# Minibinder mutants against a DUF7770 domain-containing protein

The target was a DUF7770 domain-containing protein from Agaricomycetes.

Target sequence: MAAPPKAMNNIHDKYPDNDKMKHVFIQADNKAYPGYGDRHVLLWWSNSNDEDNDSNFVTQVIQLTGQAGNYNYYAPVVKPRSPTSTARHLQIDLGNFTREERDKILDLAKRVQFNKKSTVNGCRVWTRDLLESMVNQGLITKAKFESIDAEIPLMKRKEEA

Starting binder sequence: LDLSGLGKARNIEEFRRYVLEEVEAIAGSPKASARELADVRDFLEGENSKFAQFEGENFPNITKEQFKAAREELLAEFERLLREKQ

Backbone model:
């Protein structure tokens, strides 16, 4: 079979995470979303630094990517981002996190189980499971999780078809 | 460009539409910086562009020929939008 898919346009080697306190965001698609149905979601924080390029906006991204039947999780992934484009999405601030807490988010994300071939359990299900594990680890409050779950909305895991 | 959701594209039509929406958002914004415009051009222009590095393993229903044609069309549309903005 073909080699595993690769994370597209990953520049993590140049822009790894650092020790600064950072706001972590959950982002939900506001460009193609008609108000119902599938909606892409991800978590991100900024890895931009003063030493390389103060105007460069680069973000570490935590997401289940791909399409029904072809899901993948890659980490660590850093991508360049346009502030103009980023501002058009729904952005929910999860709070301010230390490097250690962000590393824990990555560890939790690595542990979220998913079926690569699923046709029913996509990014909103995966992300909900991640946020629930973050609640269990004290990284976000249950109230914050419930608000996000209702607003996007996220989706509970379903039995595979 | 924000291409975070691009991985959801199931075929060339969805892929092209997603990238085009990003191109339109940046090219059509009066507030987009020169840096943001240059980044779109760098993403699309030439055989060494980041766009040209896409591989079929991430998009099993899109051929290399379709990627090349889409890149050329998207670059042409970006340049057209910049001219209309003048």
């Amino acid at each position: 079979m073909a080699a595993p898919p690769k994370a597209m346009n990953n520049i993590h080697d140049k822009y790894p995470d650092n020790d600064k306190m950072k706001h972590v965001f959950i982002q939900a698609d506001n460009k193609a979303y008609p108000g119902y149905g599938d909606r892409h979601v991800l978590l991100w924080w900024s890895n931009s630094n003063d030493e390389d390029n103060d105007s460069n906006f680069v973000t570490q991204v935590i997401q289940l990517t791909g399409q029904a039947g072809n899901y993948n999780y890659y980490a660590p992934v850093v991508k360049p981002r346009s502030p103009t484009s980023t501002a058009r999405h729904l952005q929910i601030d999860l709070g301010n996190f230390t490097r250690e807490e962000r590393d824990k988010i990555l560890d939790l994300a690595k542990r979220v189980q998913f079926n690569k071939k699923s046709t029913v359990n996509g990014c909103r299900v995966w992300t909900r499971d991640l946020l629930e594990s973050m609640v269990n680890q004290g990284l976000i409050t249950k109230a914050k999780f419930e608000s996000i779950d209702a607003e996007i909305p996220l989706m509970k895991r379903k039995e595979e078809a | 460009l924000d291409l975070s959701g691009l991985g959801k594209a199931r075929n060339i039509e969805e892929f092209r539409r997603y990238v085009l929406e990003e191109v339109e958002a940046i090219a059509g914004s009066p507030k987009a910086s020169a840096r943001e415009l240059a980044d779109v051009r760098d993403f699309l222009e030439g055989e060494n562009s980041k766009f040209a590095q896409f591989e079929g393993e991430n998009f099993p229903n899109i051929t290399k020929e379709q990627f090349k044609a889409a890149r050329e069309e998207l670059l042409a549309e970006f340049e057209r939008l910049l001219r209309e903005k003048q």

All structures and binding effects described here were computed in silico rather than measured.

## 1. K50P+F59N

K50P+F59N was predicted to diminish binding sharply relative to the starting binder, which served as the baseline. Binder Lys50, in helix 3, had rested against target Asn9, while Phe59 sat in a loop without a lasting target contact. The mutant could not be placed on the target reliably. Proline tends to disrupt helices, a plausible cause, but neither mutation was tested alone.

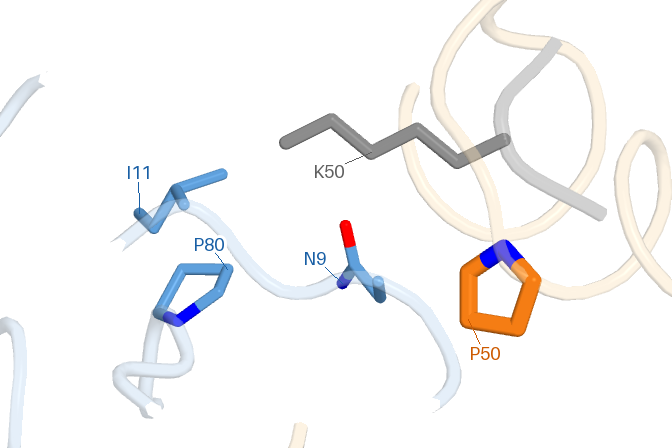
K50P near target Asn9, Ile11 and Pro80, with the old side chain in gray, the new one in orange and target residues in blue. Throughout, dashed lines are the polar contacts of just the one model drawn; the text goes by what most predictions agree on, which may be fewer bonds.

## 2. L1F+E22S

The L1F+E22S mutant was expected to be a much weaker binder than the baseline. Binder Leu1 had only grazed target Pro80, Arg81, Ser82 and Ser85. Glu22, in binder helix 1, had formed a salt bridge with target Lys31 and a hydrogen bond with Ser85. Serine lacks the charge and reach of glutamate, and phenylalanine adds bulk. Either could explain why no dependable pose emerged.

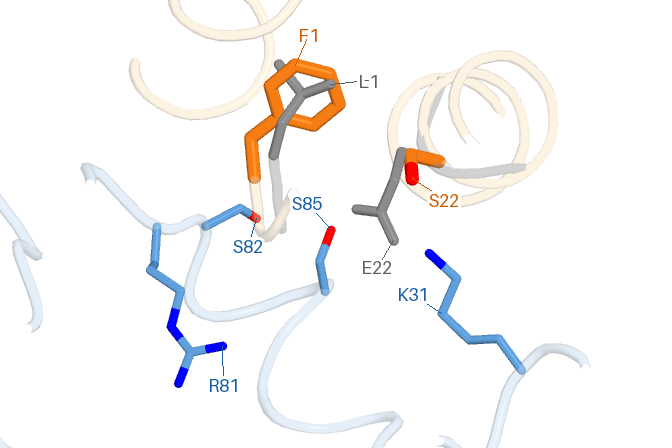
L1F+E22S beside target Lys31, Arg81, Ser82 and Ser85.

## 3. L1N+E57L

L1N+E57L gave a large predicted loss. Both binder residues had been marginal to the interface, with Leu1 skimming the target near Arg81 and Glu57, in helix 3, brushing target Asn70. The mutations made the first position polar and the second hydrophobic, and the binding mode became uncertain. Such faint original contacts did not account for the size of the effect.

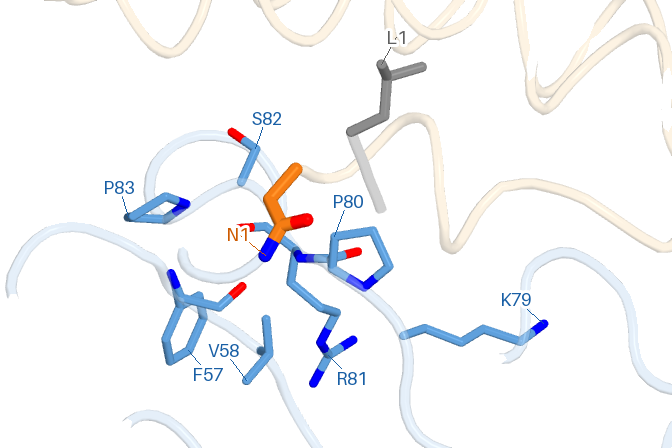
L1N near target Lys79, Pro80, Arg81, Ser82 and Pro83.

## 4. E36M

E36M was strongly disfavored by the calculation. From binder helix 2, Glu36 had hydrogen-bonded to target Ser82 and Thr84, including the Thr84 backbone, and packed against Ser82 and Pro83. Methionine has a similar length but cannot replace a carboxylate as an acceptor for hydroxyl and backbone NH groups. The lack of a reliable pose for this single mutant suggested that those bonds helped anchor the binder.

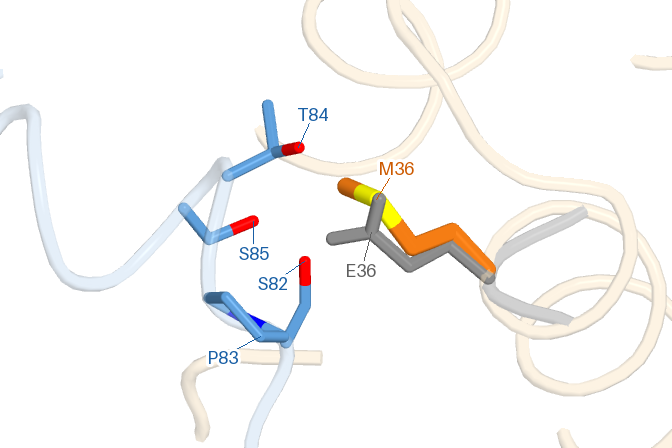
E36M next to target Ser82, Pro83, Thr84 and Ser85.

## 5. Y18Q

With Y18Q, the binder was predicted to bind worse, and its placement on the target was uncertain. Tyr18, in binder helix 1, had made only glancing contact with target Lys31. The aromatic ring may have supported the binder's own packing in a way glutamine could not, but the target contacts offered little explanation.

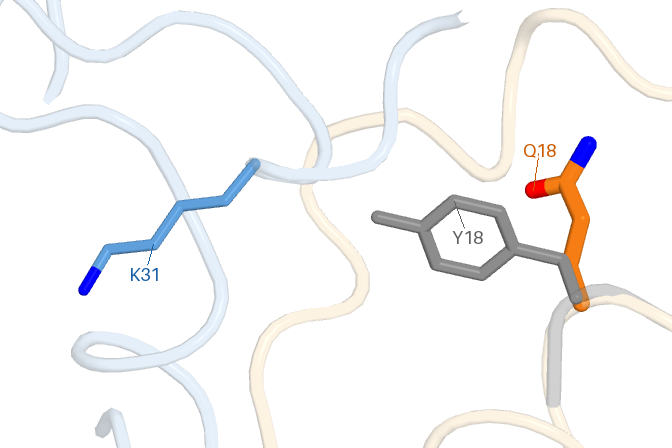
Y18Q and target Lys31.

## 6. E55L

A large loss was predicted for E55L. Glu55, in binder helix 3, had formed a salt bridge with Lys6 near the target's N terminus. Leucine cannot pair with that positive charge, and the mutant had no convincing pose. The charge pair probably helped hold helix 3 against this target loop.

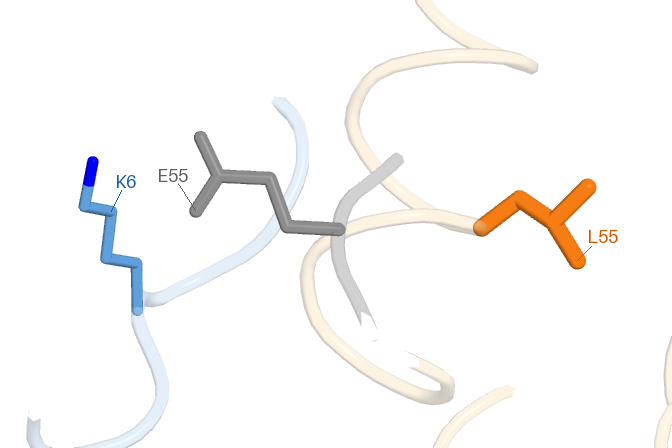
E55L and target Lys6.

## 7. A32L

A32L was expected to make a far weaker binder. Ala32 lay in the binder loop before helix 2, just within reach of target Thr84. With leucine there, no trustworthy complex was obtained. The larger side chain may have crowded the area where binder Glu36 met Thr84, although no clash was established.

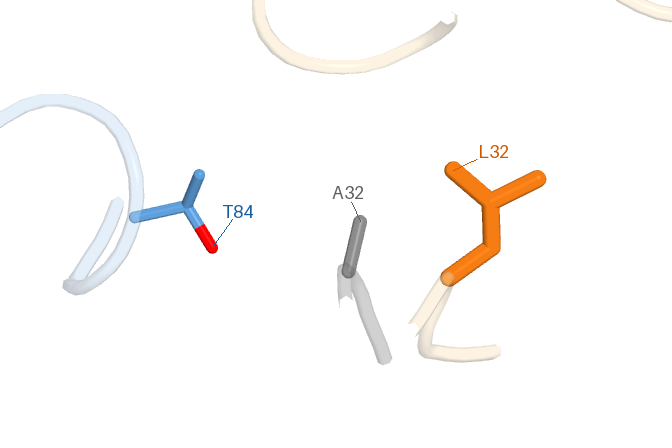
A32L beside target Thr84.

## 8. E22D+E57K

The calculation heavily disfavored E22D+E57K and left its pose unresolved. Aspartate kept the charge of binder Glu22 but shortened the side chain that had reached target Lys31 and Ser85. Lysine reversed the charge at binder position 57, which had been in slight contact with target Asn70. The two effects could not be separated, and the starting binder remained the baseline.

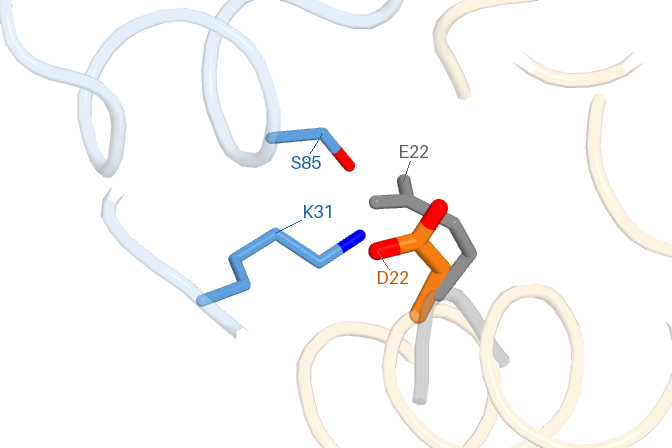
E22D with target Lys31 and Ser85.

## 9. N11S+F51D

N11S+F51D was predicted to boost binding and became the baseline. Binder loop position 11 had no persistent target contact as either asparagine or serine. Phe51, in helix 3, had none either, but Asp51 formed a salt bridge with target Lys79. Nearby, binder Phe54 gained packing against target Pro5. Placing an acid within reach of a lysine was the likeliest source of the gain, though F51D was not tested alone.

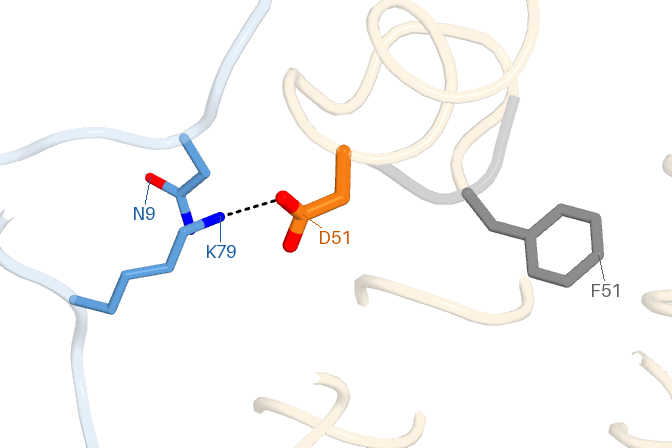
F51D near target Asn9 and Lys79.

## 10. E36R+F54W

E36R+F54W was predicted to bind much worse than the new baseline. Arginine put a long, positive hydrogen-bond donor where binder Glu36 had accepted bonds from target Ser82 and Thr84. Tryptophan enlarged binder Phe54, which had lain against target Pro5, Ala7 and Met8. No reliable pose was found. The E36M result made losing the carboxylate a reasonable suspect, without clearing the tryptophan.

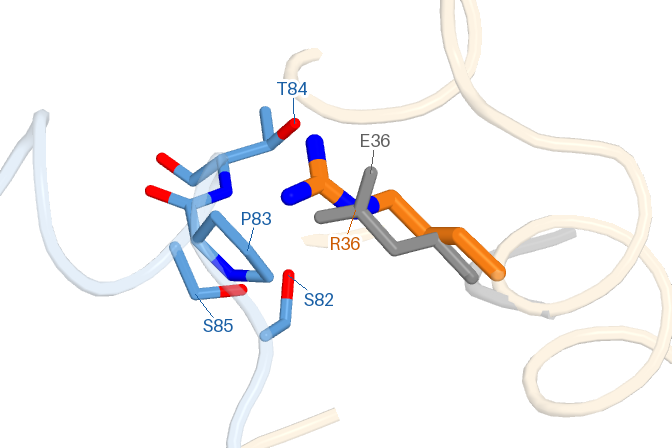
E36R beside target Ser82, Pro83, Thr84 and Ser85.

## 11. S4F+E36R

For S4F+E36R, the predicted loss was large. Ser4, in the binder's N-terminal loop, had hydrogen-bonded through its backbone to target His40. Phenylalanine could in principle keep that bond, though its bulk might displace the loop. Arg36 again removed the binder carboxylate facing target Ser82 and Thr84, and the complex was poorly defined, as with the earlier Glu36 replacements. The share due to S4F was unknown.

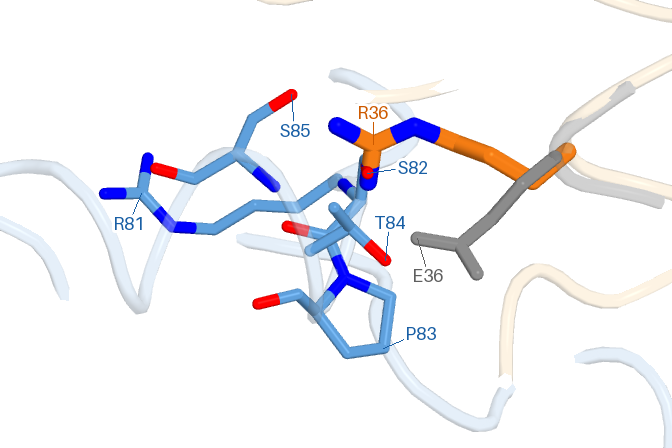
E36R among target Arg81, Ser82, Pro83, Thr84 and Ser85.

## 12. E21R+I26L

E21R+I26L was expected to be a much weaker binder. In helix 1 of the baseline, Glu21 had formed a salt bridge with target Arg88, and Ile26 had packed against target Thr84. The mutant gave no dependable binding mode. Replacing an attractive charge pair with two arginines seemed more disruptive than exchanging isoleucine for leucine, but neither change was isolated.

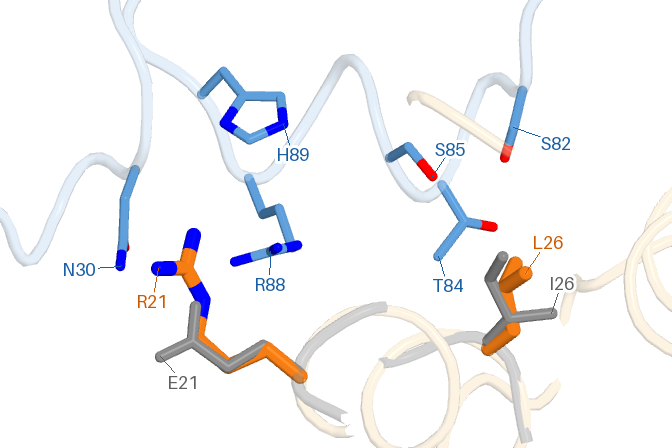
E21R+I26L near target Ser82, Thr84, Ser85 and Arg88.

## 13. L6F

L6F was disfavored by the calculation. Neither leucine nor phenylalanine at this binder loop position made sustained contact with the target, although binder Lys8 gained packing against target Cys123. The ring may have shifted the loop, but the contacts did not explain the loss. The baseline was kept.

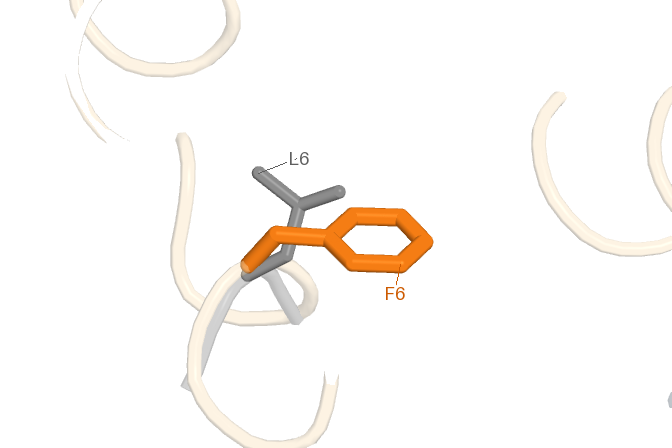
L6F, with no target residue close enough to be drawn.

## 14. K8H

K8H gave a predicted gain and was carried into the baseline. Lys8, in the binder's N-terminal loop, had packed against target Asp38 and His40 and formed a salt bridge with Asp38. His8 kept the packing, gave up the salt bridge and added a hydrogen bond to His40. A compact ring that both packs and hydrogen-bonds apparently suited this site better than a flexible, charged chain.

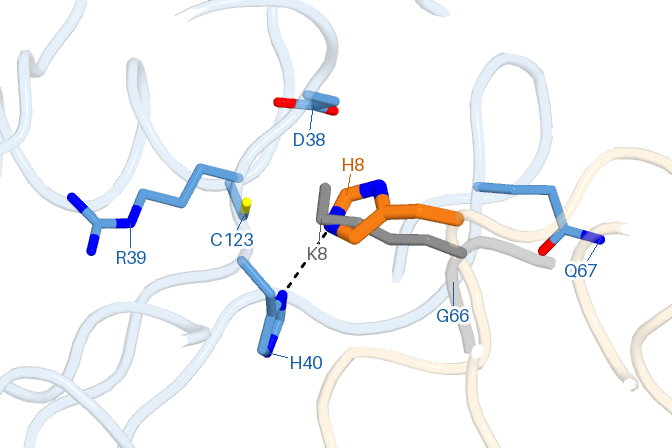
K8H with target Asp38, Arg39, His40, Gly66, Gln67 and Cys123.

## 15. I26H+N61A

The I26H+N61A mutant was predicted to bind better, so it became the baseline. Binder Ile26 had packed only against target Thr84, whereas His26 lay against Ser82, Thr84 and Ser85 and hydrogen-bonded to Ser82. Binder Leu1 also gained a backbone hydrogen bond to target Ser85. Loop position 61 had no stable target contact before or after. A polar ring matching this hydroxyl-rich patch was the likely benefit, though an indirect contribution from N61A could not be excluded.

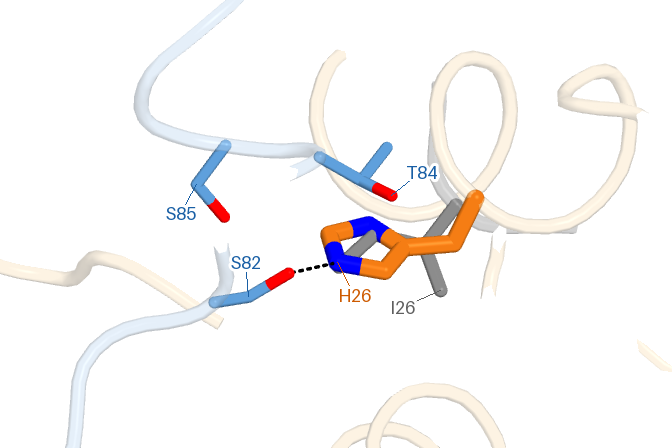
I26H against target Ser82, Thr84 and Ser85.

## 16. S33G+F54W

S33G+F54W was predicted to diminish binding greatly. Glycine removed the hydroxyl of binder Ser33, a loop residue that had hydrogen-bonded to target Ser55, and probably loosened the loop. Tryptophan may have been too large for the place Phe54 had occupied against target Pro5, Ala7 and Met8. Like the earlier F54W mutant, this one lacked a credible pose, but both carried a second mutation.

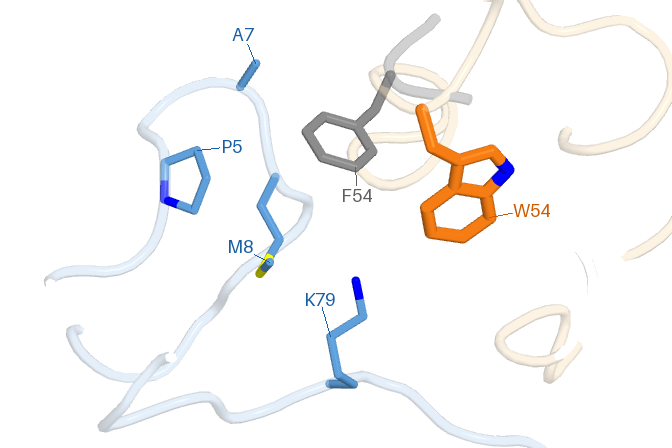
F54W beside target Pro5, Ala7, Met8 and Lys79.

## 17. E22N

E22N produced a large predicted loss. In this baseline, binder Glu22 had hydrogen-bonded to target Ser85 and met Arg88 through both packing and a salt bridge. The shorter, neutral Asn22 kept only the Ser85 bond, and binder Leu1 lost its backbone bond to Ser85. New contacts from binder Asp2, Tyr18 and Lys50 to target Arg81, Asp29 and Ala7, respectively, did not compensate. Glutamate's charge, its length or both appeared to matter.

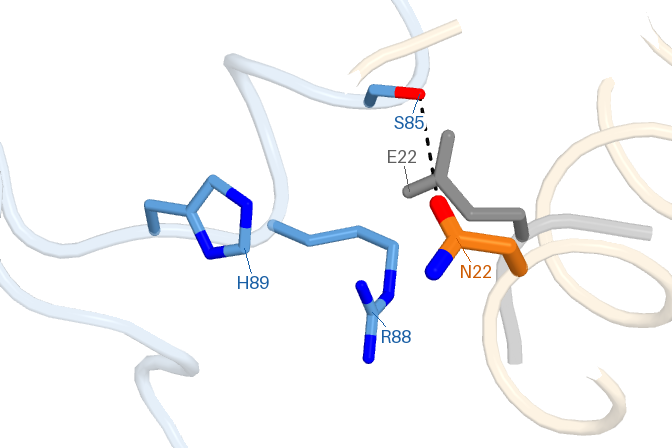
E22N near target Ser85, Arg88 and His89.

## 18. E22D+A25M

E22D+A25M was strongly disfavored by the calculation. Binder Asp22 retained the hydrogen bond to target Ser85, along with the packing and salt bridge to Arg88. Ala25, in helix 1, had only brushed target Thr84 and Arg88, whereas Met25 packed against Arg88. Binder Tyr18 also gained a backbone hydrogen bond to Arg88. These contacts did not explain the loss. The shorter acid or the bulkier methionine may have strained the fit, and the baseline was kept.

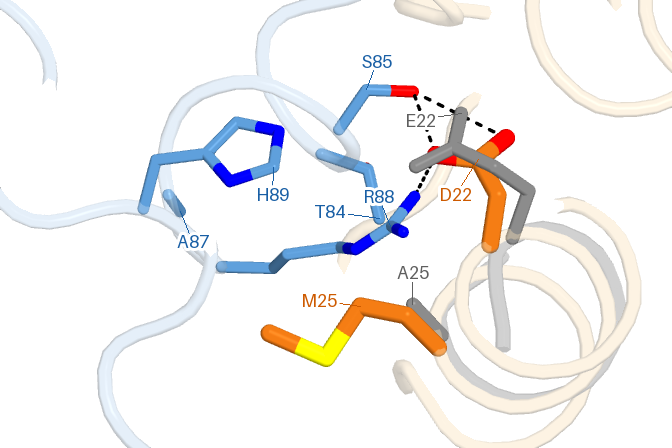
E22D+A25M with target Thr84, Ser85, Ala87, Arg88 and His89.

## The resulting design

The best design was mutant 15, which carried K8H+N11S+I26H+F51D+N61A. It was predicted to bind far better than the starting binder, with a confidently modelled interface.

Final binder sequence: LDLSGLGHARSIEEFRRYVLEEVEAHAGSPKASARELADVRDFLEGENSKDAQFEGENFPAITKEQFKAAREELLAEFERLLREKQ

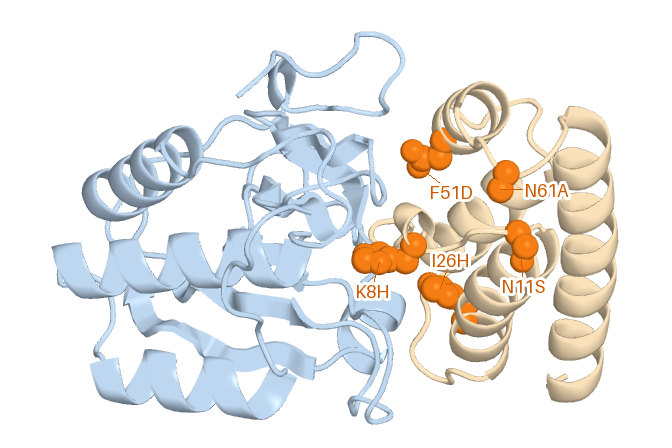
The whole final complex, with the target in pale blue, the binder in pale orange and side chains that differ from the start as orange spheres.

## What the predictions favored for this target

The target stretch from Ser82 to Arg88 called for polar partners. The predictions favored binder Glu36 and His26 against its serine and threonine residues, and Glu21 and Glu22 against Arg88. Every mutant that replaced Glu22 or Glu36 was a predicted loss, including those with aspartate at position 22.

On binder helix 3, the favored arrangement had Asp51 facing target Lys79 and Asn9, Lys50 resting on Asn9, and Phe54 against Pro5, Ala7 and Met8. Glu55, which paired with target Lys6 in the starting complex, was also best kept. In the binder's N-terminal loop, histidine was preferred to lysine at position 8, beside target Asp38 and His40. The modelled interface also included binder Asp2 with target Gln27 and Arg81, the Ser4 backbone with His40, Ser33 with Ser55, and Arg35 with Asp54.

The calculations argued against neutralizing or reversing the binder's interface glutamates, enlarging Leu6 or Ala32, and replacing Tyr18 with glutamine. Proline at position 50 and tryptophan at position 54 were suspect on weaker evidence, having appeared only in double mutants. Each predicted gain came with a modest-sized polar side chain that made a new hydrogen bond or salt bridge, but extra contacts alone did not guarantee one.